# Shaping a minibinder for a Paenibacillus transketolase domain protein

The target is a transketolase C-terminal domain-containing protein from Paenibacillus.

Target sequence: VKMDKELKTIPIGTWEVLRPGKDAVILTFGTTIEMALEAAEELQKEGLSVRVVNARFIKPIDKQMMKAILNEGLPILTIEEAVLEGGFGSTILEYAHDLGMYHTPIDRMGIPDRFIEHGSITALLEEIGLTKAEVMNRIKLLMPPKTHKGIGS

Starting binder: MYFGLFRALNELLPDRGSDLGFYAMQFNIDMRKAVYYGKIESPDEVRARYEELIEVFADELRDDPELFERAERLLRLAEREMLEEFREYRQ

Every structure and effect described here comes from computational prediction rather than measurement.

## Design 1

With Q26K, A34K, E85F and Y89F, predicted binding is much weaker than for the starting binder, which remains the incumbent. Binder Glu85 originally rests against target Pro145, while the other three residues only graze the target. The variant has no reliable pose, and no single swap can be blamed.

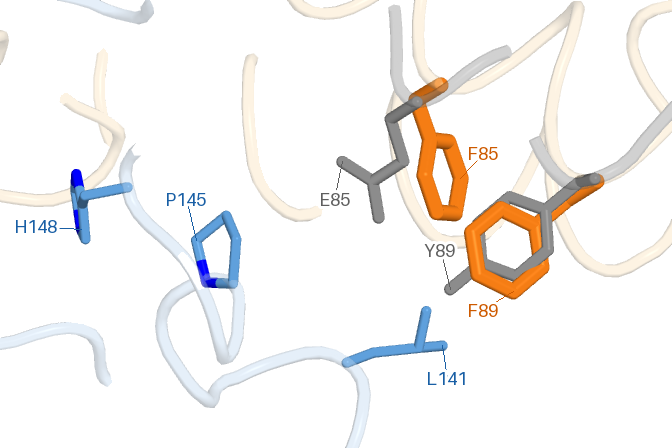
E85F and Y89F near target Leu141, Pro145 and His148, with old side chains gray, new ones orange and target residues blue. Throughout, dashed lines are the polar contacts of just the one model drawn; the description keeps to bonds found in a majority of the models.

## Design 2

R32F alone is computed to be strongly unfavorable. Binder Arg32 hydrogen-bonds to the backbone of target Leu141 and Met143, where a helix ends. Phenylalanine cannot donate hydrogen bonds to such backbone carbonyls, which may explain why the model no longer settles on a pose.

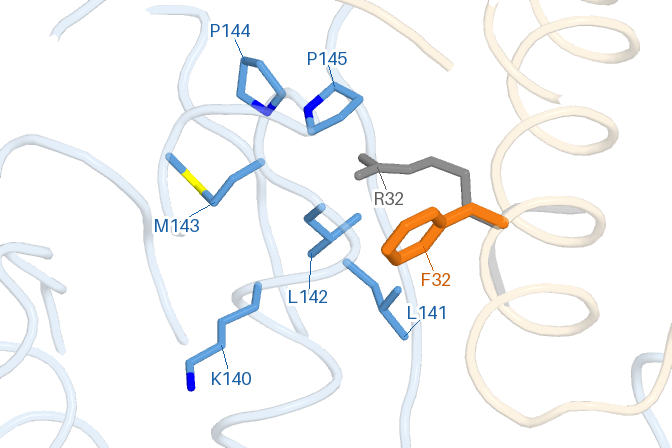
R32F laid onto the earlier pose, beside target Leu141, Met143 and Pro145.

## Design 3

F6W, S18P and I29V improve the modelled interface, giving a new incumbent. Binder Ser18 has no lasting contact, whereas Pro18 lies against target Tyr102 and hydrogen-bonds to it through its own backbone. Trp6 begins to brush target His103. The smaller Val29 keeps isoleucine's contacts with target Pro105 and Asp107 but gives up Leu142. The added contacts around Tyr102 plausibly help, though the credit cannot be divided.

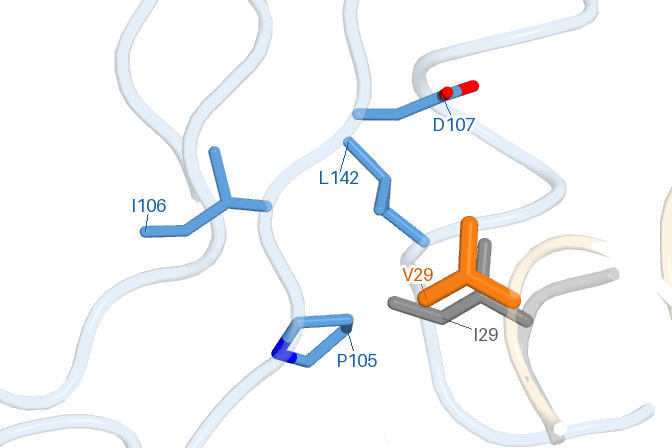
I29V beside target Pro105, Asp107 and Leu142.

## Design 4

Predicted binding is much stronger with Y2R, P14K, D19R and Y36F, and all four carry forward. Binder Arg2 keeps tyrosine's contact with target Pro144, trading Pro145 and His148 for a hydrogen bond to the Asp23 backbone. Arg19 loses aspartate's hydrogen bond to target His97. Phe36 loses one to target Asn137 but still covers it and Leu141. Position 14 stays out of contact.

The pose also shifts: binder Pro18 reaches target His97 and Phe22 reaches Ala96, while binder Phe27, Asp30 and Met31 leave target Ile121. The gain may owe more to this reseating than to any one bond.

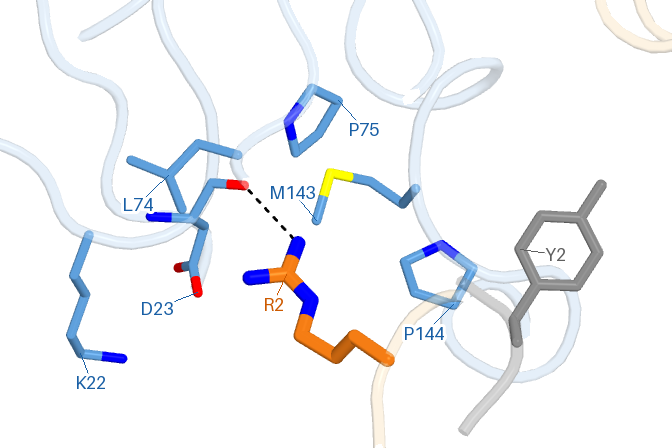
Y2R near target Asp23 and Pro144, with the old binder laid onto the new pose.

## Design 5

The modelled interface deteriorates sharply with R7Q, N10L and R19Q. Binder Leu10 still meets target Tyr102 but cannot make asparagine's hydrogen bond to the Gly100 backbone. Gln7 largely lets go of target His103, although Gln19 gains contact with His97. As the pose moves, binder Trp6 also leaves His103 and Arg2 loses its hydrogen bond. A looser hold on the target's Gly100–His103 loop is a likely cause.

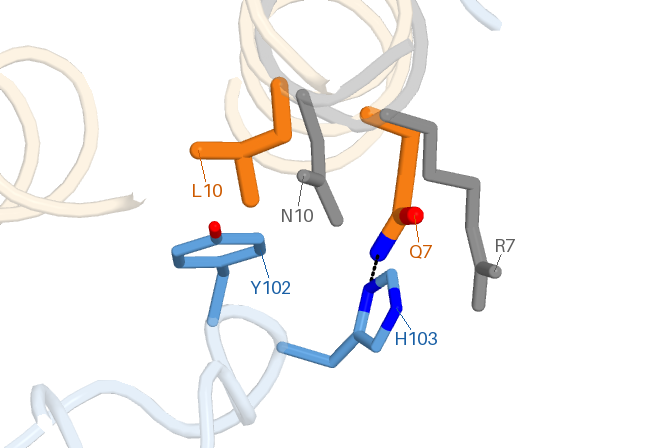
N10L and R7Q near target Tyr102 and His103, with the old binder laid onto the new pose.

## Design 6

Together, L9M, R19H, K33A and E85Q are computed to be highly unfavorable, leaving no dependable pose. Binder Lys33 forms a salt bridge with target Asp107, which alanine cannot replace. The other three positions touch the target only lightly, so the lost charge pair is the leading suspect, though it is not tested alone.

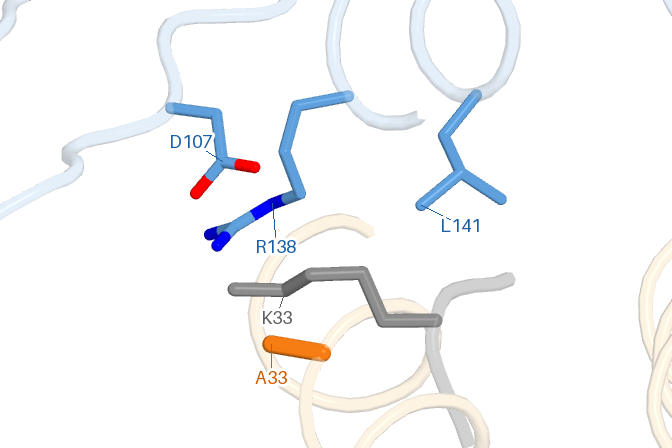
K33A beside target Asp107, Arg138 and Leu141.

## Design 7

V29K makes predicted binding far weaker. Binder Val29 fits against target Pro105 and Asp107, and with lysine the model cannot place the binder reliably. A nearby aspartate might seem to invite a positive charge, but this site probably suits a compact nonpolar group, and binder Lys33 already pairs with Asp107.

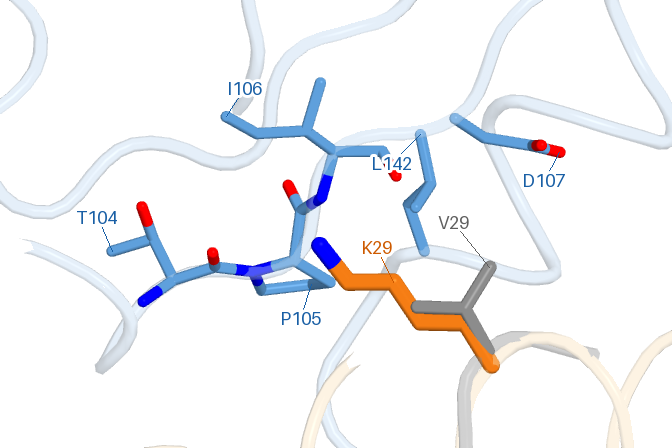
V29K laid onto the earlier pose, near target Pro105, Asp107 and Leu142.

## Design 8

Under R32W, K33Y and E85Y, the modelled interface deteriorates greatly and the pose becomes uncertain. Aromatic rings replace both binder Arg32, which bonds to the target backbone, and Lys33, which pairs with target Asp107. Extra bulk apparently cannot stand in for these polar interactions.

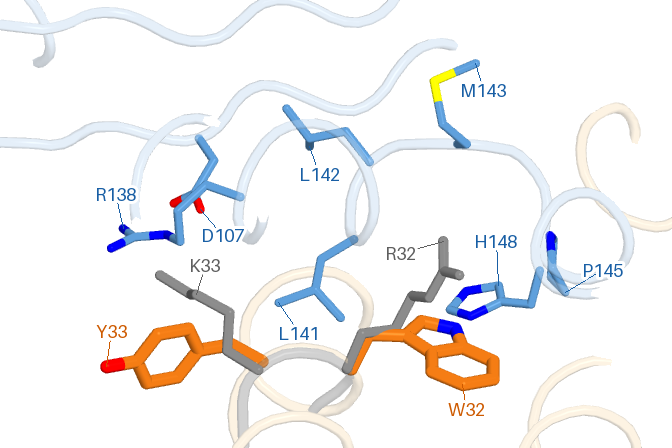
K33Y and R32W laid onto the earlier pose, near target Asp107, Arg138, Leu141 and Met143.

## Design 9

The single swap N10Q is computed to be favorable, and this design becomes the incumbent. Binder Asn10 hydrogen-bonds to the backbone of target Gly100 and touches Tyr102. Glutamine instead bonds to the backbone of Tyr102 and His103 and to the His103 side chain, lying against both residues. One extra methylene seems to bring the amide within reach of better partners. Elsewhere, binder Pro18 gains contact with target Gly100, while Gln26 loses a hydrogen bond to the target Ile106 backbone.

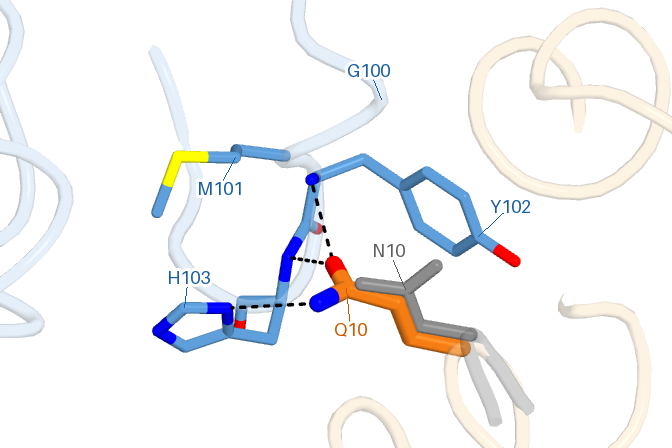
N10Q beside target Gly100, Tyr102 and His103.

## Design 10

F3L, R19K, R32K and F36Y leave predicted binding much weaker, with a shifted pose. Binder Phe3 nestles among target Pro75, Thr104, Pro105, Met143 and Pro144, but Leu3 holds none of them steadily. Lys32 keeps the hydrogen bond to target Leu141 and loses the one to Met143. Contacts at positions 19 and 36 are unchanged. These conservative-looking swaps probably cost both the ring's broad packing and arginine's ability to bridge two backbone groups.

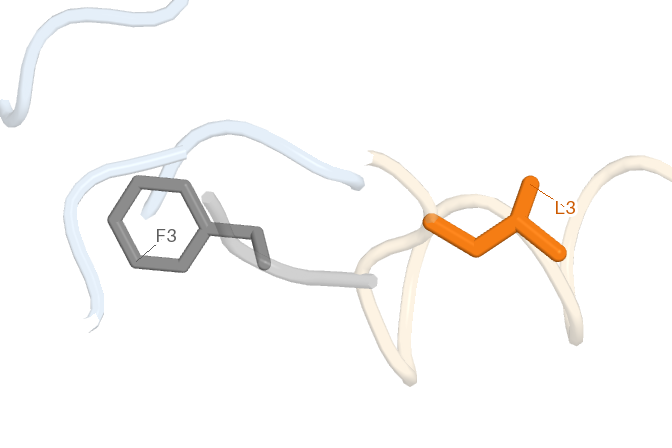
F3L, with the old binder laid onto the new pose and no target residue close enough to draw.

## Design 11

Combining R2K, V29L and L77R is computed to be very unfavorable. Binder Lys2 still touches target Pro144 but lacks arginine's bond to the Asp23 backbone. Leu29 keeps target Asp107 and reaches Leu142 but loses Pro105, which both valine and isoleucine contact. Position 77 stays off the interface, and binder Leu9 and Met25 lose contacts with target Tyr102. The swaps at 2 and 29 are the likelier causes.

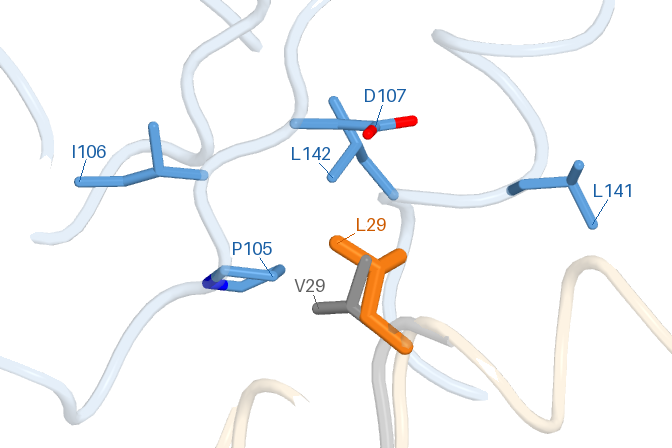
V29L beside target Pro105, Asp107 and Leu142.

## Design 12

The modelled interface deteriorates badly with F3L, Q26Y, R32L and Y37R, and no trustworthy pose emerges. Besides removing binder Phe3's ring and Arg32's hydrogen bonds, the swaps replace Tyr37, which hydrogen-bonds to target Glu134. Binder Gln26 is only a marginal contact. With so much changed, this says little about whether arginine could pair with Glu134.

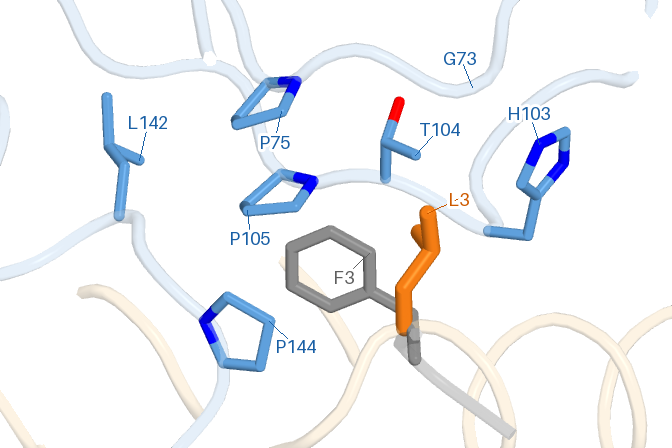
F3L laid onto the earlier pose, near target Pro75, Pro105 and Pro144.

## Design 13

Predicted binding is far weaker after W6H, P18S and G21I. Binder His6 loses tryptophan's contact with target His103. Ser18 gives up proline's packing against target His97 and Gly100, merely skimming Tyr102. Ile21 presses on Tyr102, which glycine hardly reaches, yet binder Leu9 loses its backbone hydrogen bond to that residue and Phe3 loses part of its pocket. The added bulk may be obstructing a close fit.

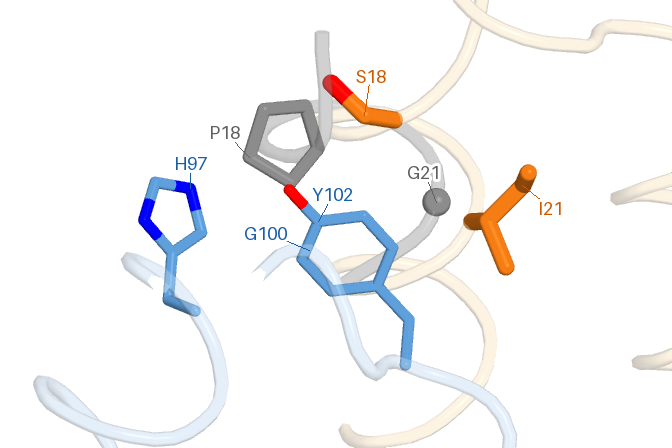
P18S and G21I near target His97, Gly100 and Tyr102.

## Design 14

On its own, G21Q is computed to be strongly unfavorable. Binder Gln21 gains a hydrogen bond to the backbone of target Tyr102. However, binder Leu9 loses its bond to Tyr102, and Gln10 loses its bonds to the Tyr102 and His103 backbone. As with isoleucine, a side chain here seems to disturb the neighbors, suggesting that glycine's value is the room it leaves.

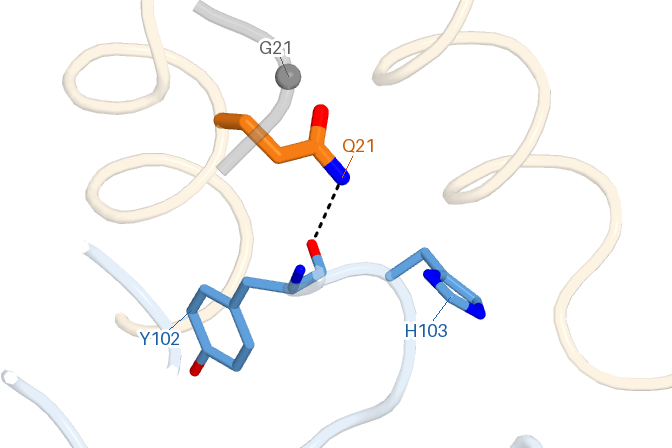
G21Q beside target Tyr102 and His103.

## Design 15

With Q10H, P18W and R80H, the modelled interface deteriorates substantially. Binder His10 bonds to the target Gly100 backbone, as asparagine does, and abandons glutamine's hydrogen bonds to Tyr102 and His103. Trp18 keeps target His97 but exchanges Gly100 for Tyr102, while position 80 makes no steady contact. Losing Gln10's network probably matters, though the bulky tryptophan may contribute.

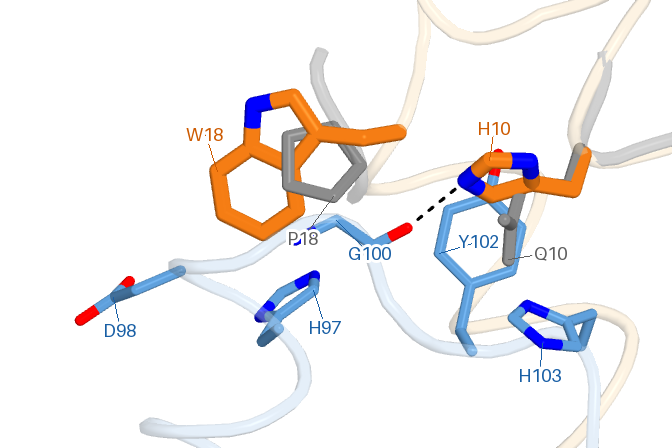
Q10H and P18W near target His97, Gly100, Tyr102 and His103, with the old binder laid onto the new pose.

## What the predictions favor

The best binder is design 9, carrying Y2R, F6W, N10Q, P14K, S18P, D19R, I29V and Y36F. Its interface is confidently modelled, and its predicted binding is much stronger than the starting binder's.

Final binder: MRFGLWRALQELLKDRGPRLGFYAMQFNVDMRKAVFYGKIESPDEVRARYEELIEVFADELRDDPELFERAERLLRLAEREMLEEFREYRQ

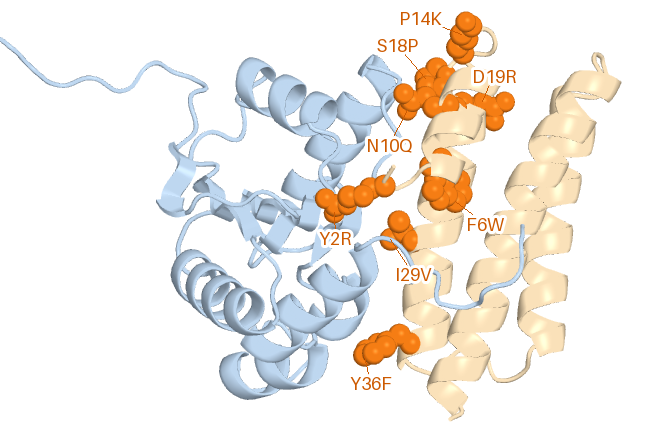
The final complex, with the target pale blue, the binder pale orange and side chains that differ from the start as orange spheres.

Around the target's Tyr102 and His103, the predictions favor a binder with hydrogen-bonding glutamine at 10 and space-leaving glycine at 21. Binder Trp6, Arg7, Pro18, Phe22 and Met25 supply the surrounding packing. At the target's Pro105, they favor an aromatic ring at binder position 3 and a compact, beta-branched side chain at 29.

Further out, the preferred binder has Arg32 and Arg2 bonding to the target backbone, Lys33 pairing with target Asp107, Phe36 covering Leu141 and Tyr37 bonding to Glu134. Single swaps directly support the choices at 10, 21, 29 and 32, while the rest are inferred from contacts and combined swaps.

The predictions argue against bulk at 21, lysine at 29, replacing Arg32, and gaining one hydrogen bond at the expense of an established network.